# Fitting a nanobody to a hydrophobic site on an archaeal DUF192 protein

An exposed patch of aromatic and aliphatic side chains poses an awkward problem: a binder must cover the greasy surface closely without stranding polar groups away from water. That was the task for a 118-residue nanobody against an archaeal DUF192 domain-containing protein.

Target sequence: MALNNFTYTDERNKKRAIKVKRVSVFSTGLMFKRNSSPLLFDMGEYRTFSIHSLFCPRFKALWLDTEKKVVKIIDVKPWKLNLRGEGRYLLEIPLK

Starting nanobody: QVQLVESGGGLVQAGGSLRLSCVVSGSVPSKIVMGWYRQAPGKQRELVAAISNGGSTYYVDSVKGRFTISKDNAKKTVYLQMNSLKPEDTADYFCNLVDVGVRSPIVWGQGTQVTVSS

Modelled complex:
Amino acid sequence: MALNNFTYTDERNKKRAIKVKRVSVFSTGLMFKRNSSPLLFDMGEYRTFSIHSLFCPRFKALWLDTEKKVVKIIDVKPWKLNLRGEGRYLLEIPLK
Amino acid sequence: QVQLVESGGGLVQAGGSLRLSCVVSGSVPSKIVMGWYRQAPGKQRELVAAISNGGSTYYVDSVKGRFTISKDNAKKTVYLQMNSLKPEDTADYFCNLVDVGVRSPIVWGQGTQVTVSS
């Protein structure tokens, strides 16, 4: 699957560019993936939602607002439930 | 609505075995993970084992080789076979279900108590 360039504004108000795989909000995301590219979810609107890390590697989760500015970051360890945030976009970046 | 009912807990001597059951009723989502968690008095609820729709399993280190999670799709039941039980396994055991294909509500059962005497 092709990777897309994605530009966002980080928590320190700096522009960042990262190659991502755009995935459906119905995707299982990083589940069962050993060496995934960063994943980008578009919720379609700014809203509150929760994520989990069941069967996932460790990853950094970034909630982004409609302007693609980071509003929340979590370092997500495996096997966590109900990690809540607000945003339009979710960026999941696998960590080693 | 999905409902979970645990059973099979009880009092058992160290070294013994118990089999916990979690019966699932209602409209079950197509992509789920089910798990067993436990909570001892004064402690946080912790993961014990998990199983995906496809049958992939996970166990925390403290139970590997002693506990086995399995499922029977026809009976809509998830099991936890607990062998070589230790007093440290004493806890209230909870089944849960997570719908992993969307932002998911987490469904919990009421729990079943396991007490392992020395």

Every structure and binding outcome here was computed, and nothing was measured. Numbering runs sequentially along each chain and follows no antibody scheme.

In the starting model, the nanobody's CDR1 and CDR2 covered target Phe55, its framework met target Trp79 and Leu81, and its CDR3 reached target Phe26, Met31 and His52. A script chose the edits, always making them on the current lead, the best design up to that point.

## Round 1: K31F/G101P

Predicted engagement of the target by the K31F/G101P variant waned sharply. Binder Lys31 in CDR1 had only grazed target Phe26 and Thr28, and binder Gly101 in CDR3 had brushed target Val25, Phe26 and Ser27. The variant had no reliable pose, so contacts could not explain the loss. The starting design remained the lead.

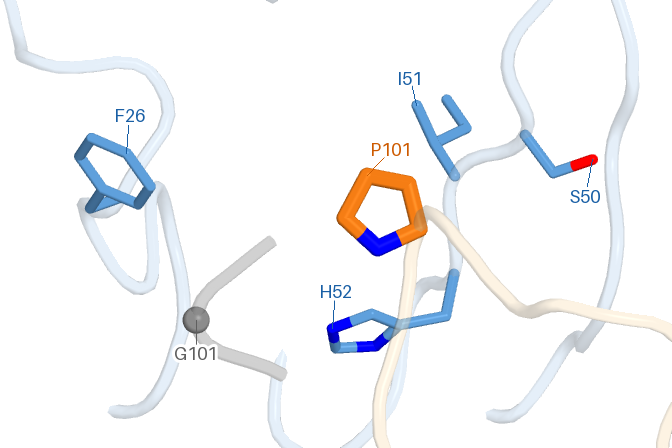
G101P on the earlier design's pose near target Phe26, Ser50, Ile51 and His52, with the old residue gray, the new one orange and the target blue. These views use one predicted model apiece and draw its polar contacts as dashes; only those that persist from model to model count as bonds in the text.

## Round 2: I32T/G101P

I32T/G101P made the binder stickier toward the target in the prediction, and both edits were kept. Binder Pro101 lay against target Thr28, Met31 and His52, forming a backbone-to-backbone hydrogen bond with the histidine. Binder Asp99 also gained a backbone hydrogen bond to that residue, while binder Val98 left target Leu54.

Proline restricts the backbone and may have steadied CDR3. CDR1 position 32 made no lasting contact as either residue, but an indirect contribution could not be excluded.

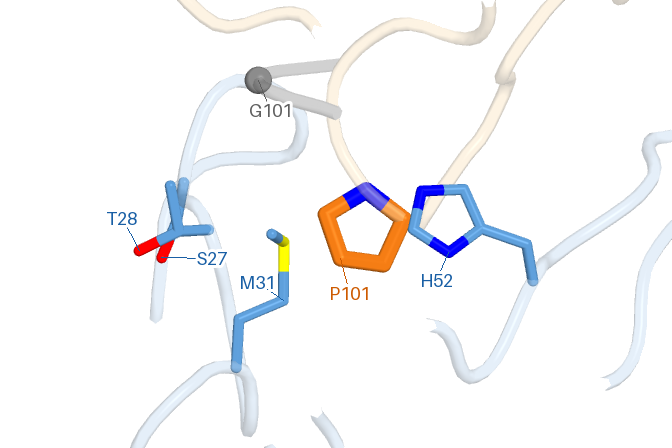
G101P beside target Ser27, Thr28, Met31 and His52, with the old binder overlaid on the new pose.

## Round 3: S52A/V98T

The computed effect of S52A/V98T on binding was an improvement, and the pair was carried forward. In the binder's CDR2, Ala52 touched target Phe32 and Phe55 as serine had, while CDR3 Thr98 kept valine's contact with target His52. Removing a hydroxyl beside aromatic rings may have eased burial, though the nearly unchanged contacts singled out neither edit.

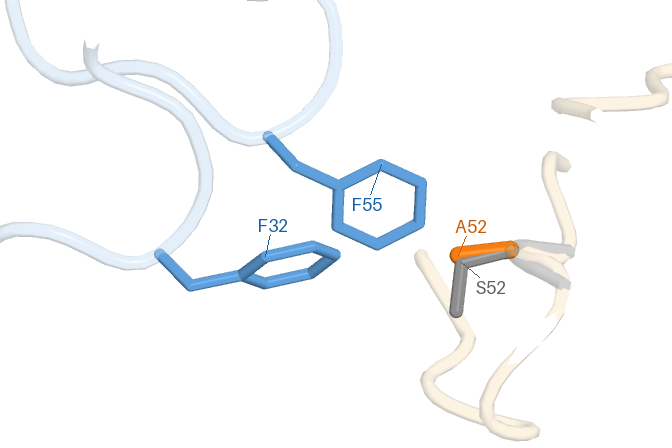
S52A beside target Phe32 and Phe55.

## Round 4: K31F

With K31F, the binder was predicted to hold the target more firmly, and this became the current lead. Where lysine had made glancing contact, binder Phe31 settled against target Thr28, Met31 and Phe32. An aromatic ring plausibly suited the methionine and phenylalanine better than a flexible, charged chain.

K31F and G101P had fared badly together in round 1. The binder now also carried Thr32, Ala52 and Thr98, so that background evidently mattered.

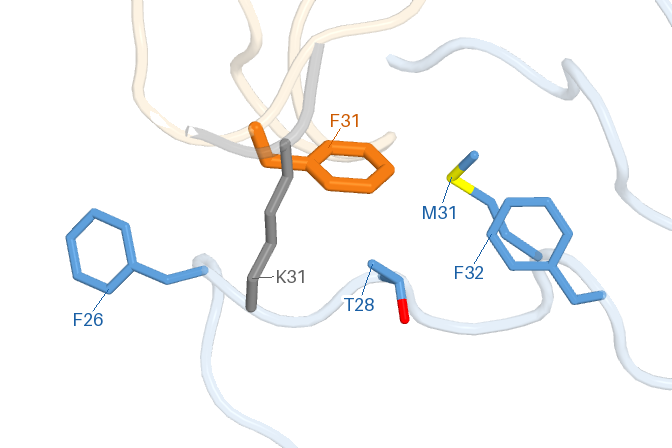
K31F among target Phe26, Thr28, Met31 and Phe32.

## Round 5: V100Q

The V100Q variant looked like a far worse binder than the current lead in the model and was dropped. Binder Val100 in CDR3 had rested on target Phe26, Ser27 and Thr28. Glutamine only skimmed a wider area, including target Gly29, Phe41 and Glu92, and binder Phe31 lost target Met31. A long polar chain seemed a poor substitute for a compact nonpolar one.

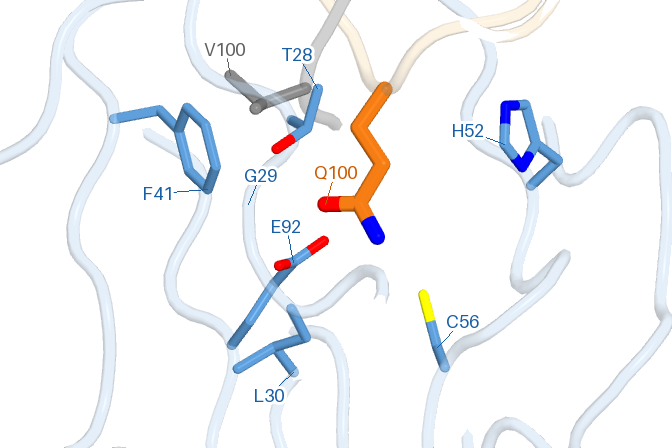
V100Q near target Thr28, Gly29, Phe41 and His52, with the old binder overlaid on the new pose.

## Round 6: D99Y/R103E

Modelled engagement of the target intensified with D99Y/R103E, and both CDR3 edits joined the lead. Binder Arg103 had placed its positive charge near target Arg47. Glu103 formed a salt bridge there instead, while keeping the packing on target Met43 and Phe49 and the backbone hydrogen bond with target Ser50. Binder Tyr99 retained aspartate's backbone bond to target His52.

Turning repulsion into attraction was the likeliest explanation, although the edits were not tested separately.

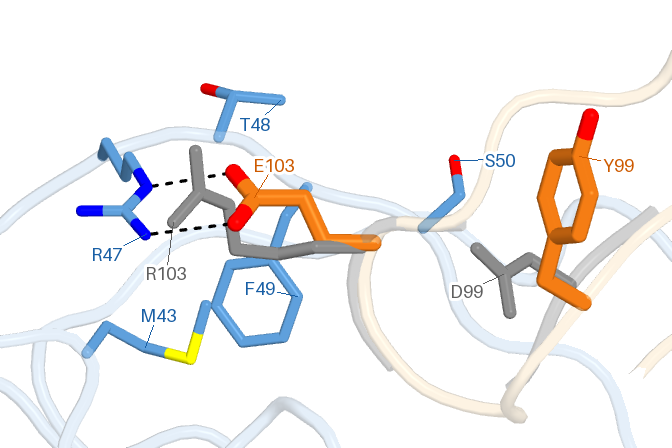
R103E and D99Y, shown with target Met43, Arg47, Phe49 and Ser50.

## Round 7: V100S

V100S left the binder much less sticky toward the target in the prediction and was discarded. Binder Ser100 lost valine's packing on target Phe26, Ser27 and Thr28, along with its backbone hydrogen bond to target His52. Binder Phe31 also came off its patch. Since both a longer and a smaller polar residue had fared poorly, valine's nonpolar shape probably mattered.

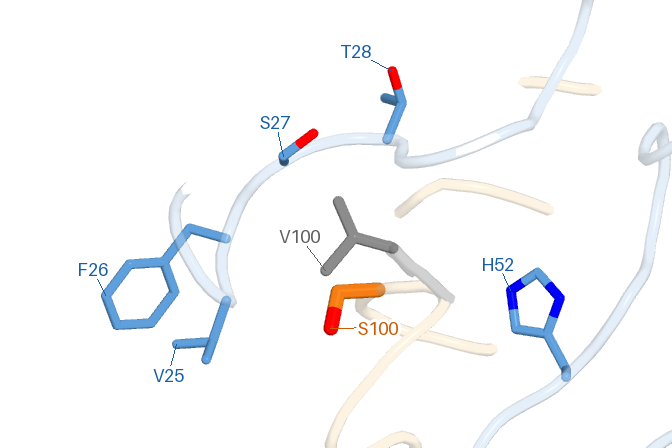
V100S near target Val25, Phe26, Ser27, Thr28 and His52.

## Round 8: V102I/I106R

The predicted effect of V102I/I106R on binding was a large reduction, so the lead stood. Binder Val102 had nestled among target Phe41, Met43, Phe49 and Ile51, whereas Ile102 met target Val25 and Met43 in a shifted pose. Further along CDR3, Arg106 lost isoleucine's contact with target Leu81. Crowding in the hydrophobic pocket, a charge beside leucine, or both could have been responsible.

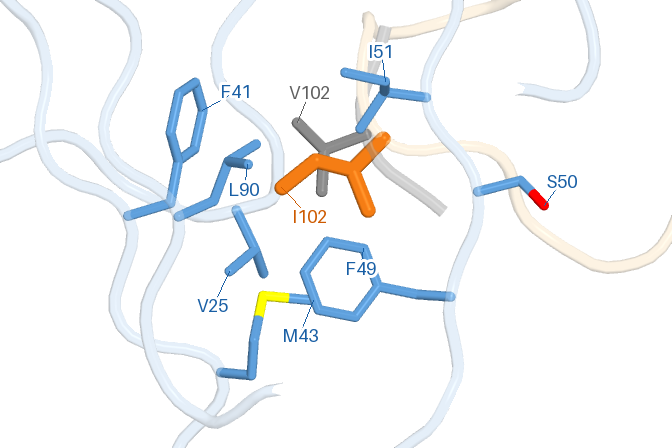
V102I with target Val25, Phe41, Met43, Phe49 and Ile51.

## Round 9: A52Y/E103P

With A52Y/E103P, the modelled binder held the target far less firmly, and neither edit was kept. Binder Pro103 still touched target Phe49 but lost the salt bridge to target Arg47 and the backbone bond with target Ser50. Proline has neither a charge nor a backbone NH to offer. Binder Tyr52 added target Met31 to alanine's contacts, possibly crowding out binder Phe31, which lost its packing.

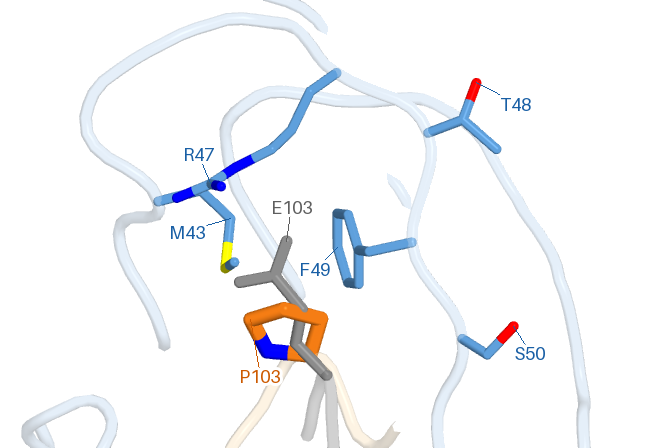
E103P beside target Met43, Arg47, Phe49 and Ser50.

## Round 10: T57R/P101Y

The T57R/P101Y variant looked like a much worse binder than the current lead in the prediction and was set aside. No dependable pose emerged. Binder Thr57 in CDR2 had hardly reached target Phe55, while binder Pro101 had fitted against target Thr28, Met31 and His52. That made the bulky tyrosine the more natural suspect, without clearing the arginine.

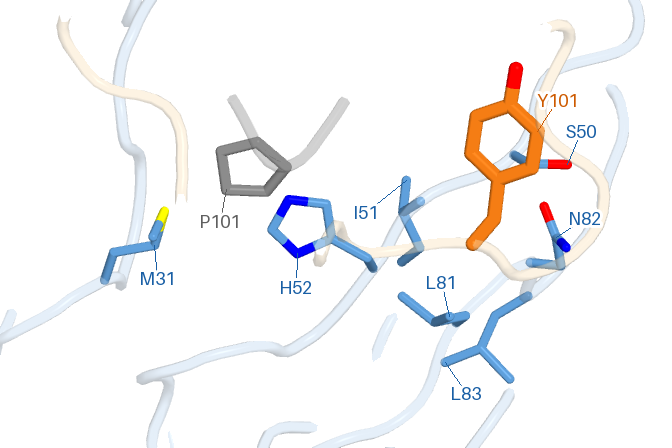
P101Y on the earlier design's pose near target Met31, Ile51, His52 and Leu81.

## Round 11: A50Y/T98K

Computed engagement of the target fell steeply with A50Y/T98K, which gave no trustworthy pose and was rejected. Binder Ala50 in CDR2 had sat against target Phe55, and binder Thr98 had lightly touched target His52 and Leu54. Both replacements were much larger and may not have fitted.

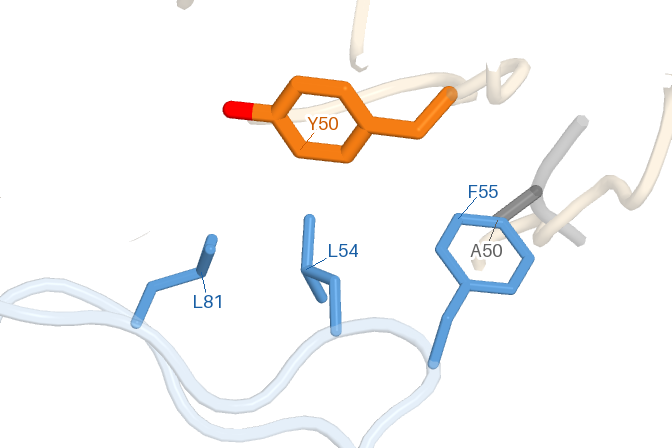
A50Y near target Leu54, Phe55 and Leu81.

## Round 12: N96K

N96K rendered the binder far less sticky toward the target in the model, leaving the lead unchanged. Binder Asn96, at the base of CDR3, had only brushed target Leu81, yet the variant could not be placed with confidence. That faint contact explained little, though a long, charged chain may have been hard to accommodate beside the leucine.

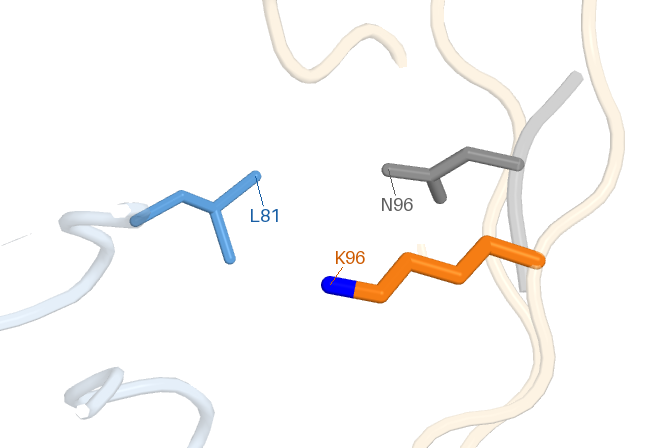
N96K near target Leu81.

## Round 13: Y58L

The effect of Y58L on predicted binding was a large reduction, and the edit was dropped. Binder Tyr58 in CDR2 had spanned target Phe55 and Trp79, and the leucine variant had no reliable pose. Hydrophobicity alone was apparently insufficient, perhaps because tyrosine's reach and flat ring suited these aromatic neighbours.

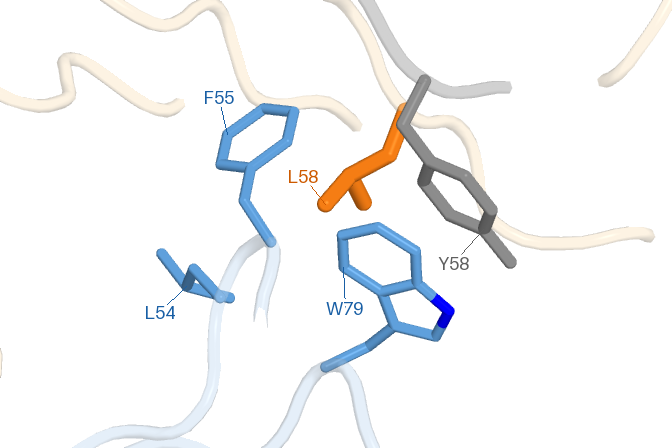
Y58L near target Leu54, Phe55 and Trp79.

## Round 14: Y58V/Y99V

With Y58V/Y99V, the binder was expected to hold the target far less firmly, so the lead stayed. The pose was too uncertain to interpret. Valine was smaller still than leucine at the binder position facing target Phe55 and Trp79, which fitted round 13. Changing binder Tyr99, whose backbone had bonded to target His52, may also have contributed.

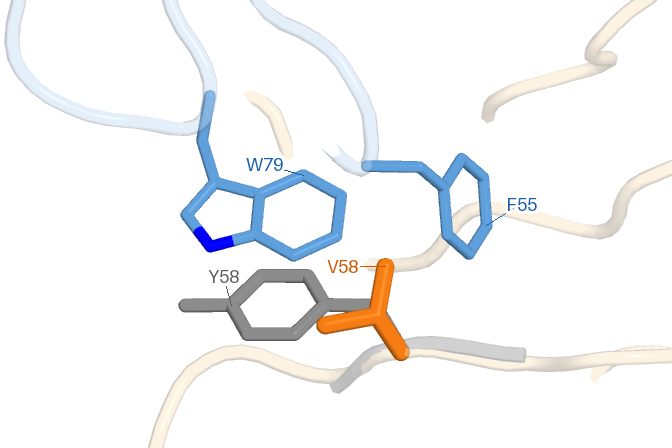
Y58V on the earlier design's pose beside target Phe55 and Trp79.

## Round 15: E103I/I106T

In the model, E103I/I106T looked like a far worse binder than the current lead and went no further. Binder Ile103 kept the packing on target Met43 and Phe49 but lost the links to target Arg47 and Ser50. Binder Thr106 still touched target Leu81, while binder Phe31 left target Met31 and Phe32. The missing polar interactions at 103 were a plausible cause, though not an isolated one.

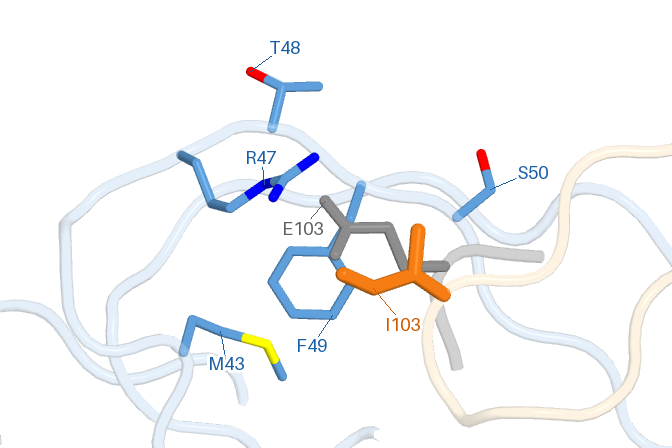
E103I beside target Met43, Arg47, Phe49 and Ser50.

## Round 16: F31T/Y99M

Predicted engagement of the target waned greatly with F31T/Y99M, and the pair was discarded. Binder Thr31 only grazed target Thr28, giving up phenylalanine's contacts with target Met31 and Phe32. Binder Met99 kept the backbone bond to target His52. Losing the ring at 31 fitted round 4, although the methionine could have shared the cost.

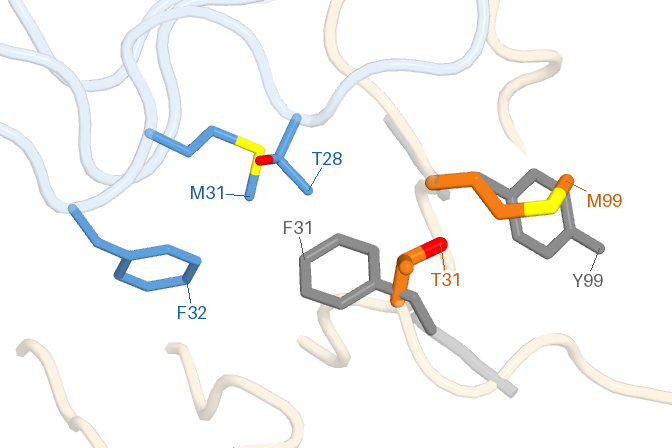
F31T and Y99M, shown with target Thr28, Met31 and Phe32.

## Round 17: S56D/I106L

S56D/I106L made the modelled binder much less sticky toward the target, with no credible pose, and was not kept. Binder Ser56 in CDR2 had lain against target Phe32 and Phe55, where a carboxylate would probably be costly to bury. Leucine at binder position 106 was the milder change, but its different branching might have altered the fit on target Leu81.

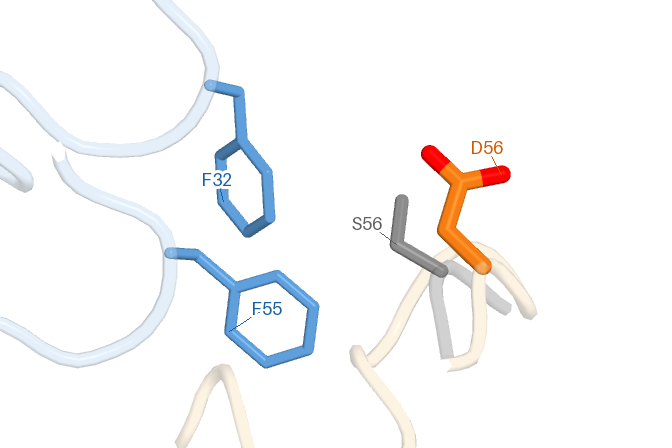
S56D on the earlier design's pose beside target Phe32 and Phe55.

## Round 18: Y58R/Y99L

The computed effect of Y58R/Y99L on binding was a large reduction, and the lead was retained. Binder Arg58 still reached target Phe55 and Trp79, and binder Leu99 kept the backbone bond to target His52. Elsewhere, binder Phe31, Val100 and Glu103 lost target Phe32, Thr28 and Met43, respectively. Contacts at the edited positions did not explain the result.

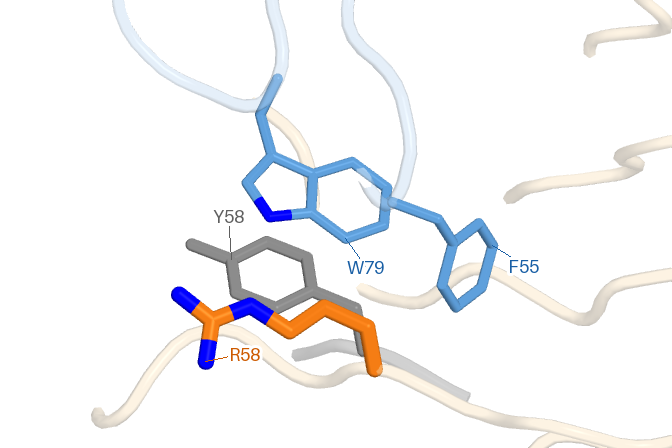
Y58R beside target Phe55 and Trp79.

## Round 19: P101I

With P101I, the binder was predicted to hold the target far less firmly, and the edit was rejected. Binder Ile101 left proline's site by target His52, losing the backbone bond, and moved to target Val25, Phe41, Met43 and Phe49, largely the pocket that binder Val102 had occupied. The pose shifted, and binder Phe31 and Val33 lost contacts. Proline had probably helped keep CDR3 in register.

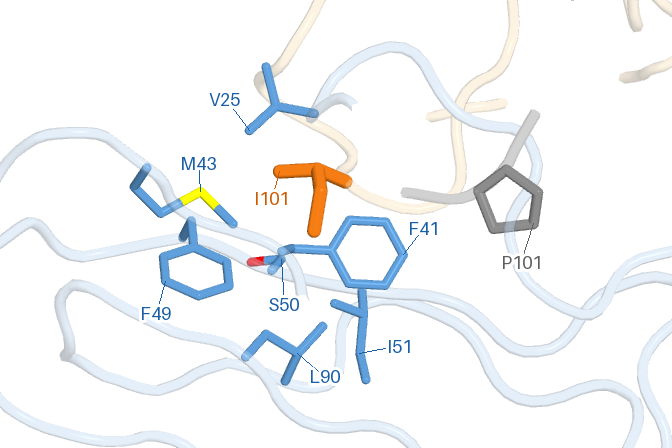
P101I near target Val25, Phe41, Met43 and Phe49, with the old binder overlaid on the new pose.

## The final design

The best design came from round 6 and carried K31F/I32T/S52A/V98T/D99Y/G101P/R103E. It was predicted to bind far better than the starting nanobody, with a confidently modelled interface.

Final nanobody: QVQLVESGGGLVQAGGSLRLSCVVSGSVPSFTVMGWYRQAPGKQRELVAAIANGGSTYYVDSVKGRFTISKDNAKKTVYLQMNSLKPEDTADYFCNLTYVPVESPIVWGQGTQVTVSS

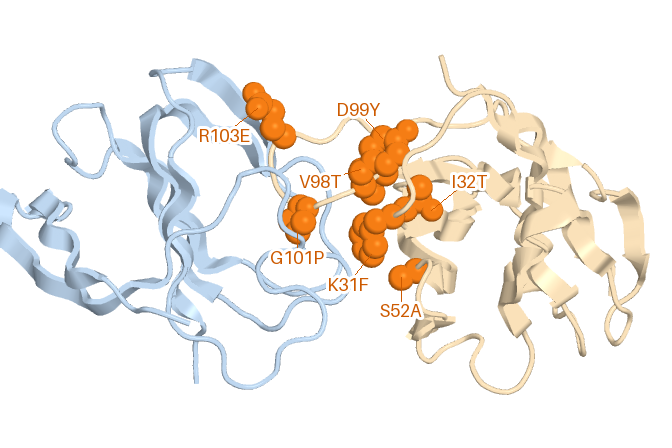
The final complex, with the target pale blue, the binder pale orange and side chains changed from the start as orange spheres.

## What this target wants from a binder

In CDR3, the predictions favored compact nonpolar side chains supported by backbone hydrogen bonds. Single edits backed binder Val100 against target Phe26, Ser27 and Thr28, and binder Pro101 at target His52. Paired edits suggested keeping binder Val102 in the pocket of target Phe41, Met43, Phe49 and Ile51, and binder Glu103 opposite target Arg47, with its backbone bonded to target Ser50. Binder Tyr99 was also retained, though its side chain's role remained unresolved.

The aromatic surface favored rings at two binder positions: Phe31 on target Met31 and Phe32, and Tyr58 across target Phe55 and Trp79. Small, uncharged binder residues at 50, 52 and 56 lay against target Phe55, on less direct evidence. Binder Val33 covered target Leu54, Leu47 met target Trp79, and Tyr37, Ile106 and Trp108 covered target Leu81.

The predictions argued against polar replacements at binder position 100, giving up proline at 101, leucine at 58 and lysine at 96. More tentatively, they disfavored added bulk at 50, 52 and 102, charge at 56 and 106, and losing the acid at 103. They also favored judging each edit in context, since the same pair at 31 and 101 fared very differently in different backgrounds.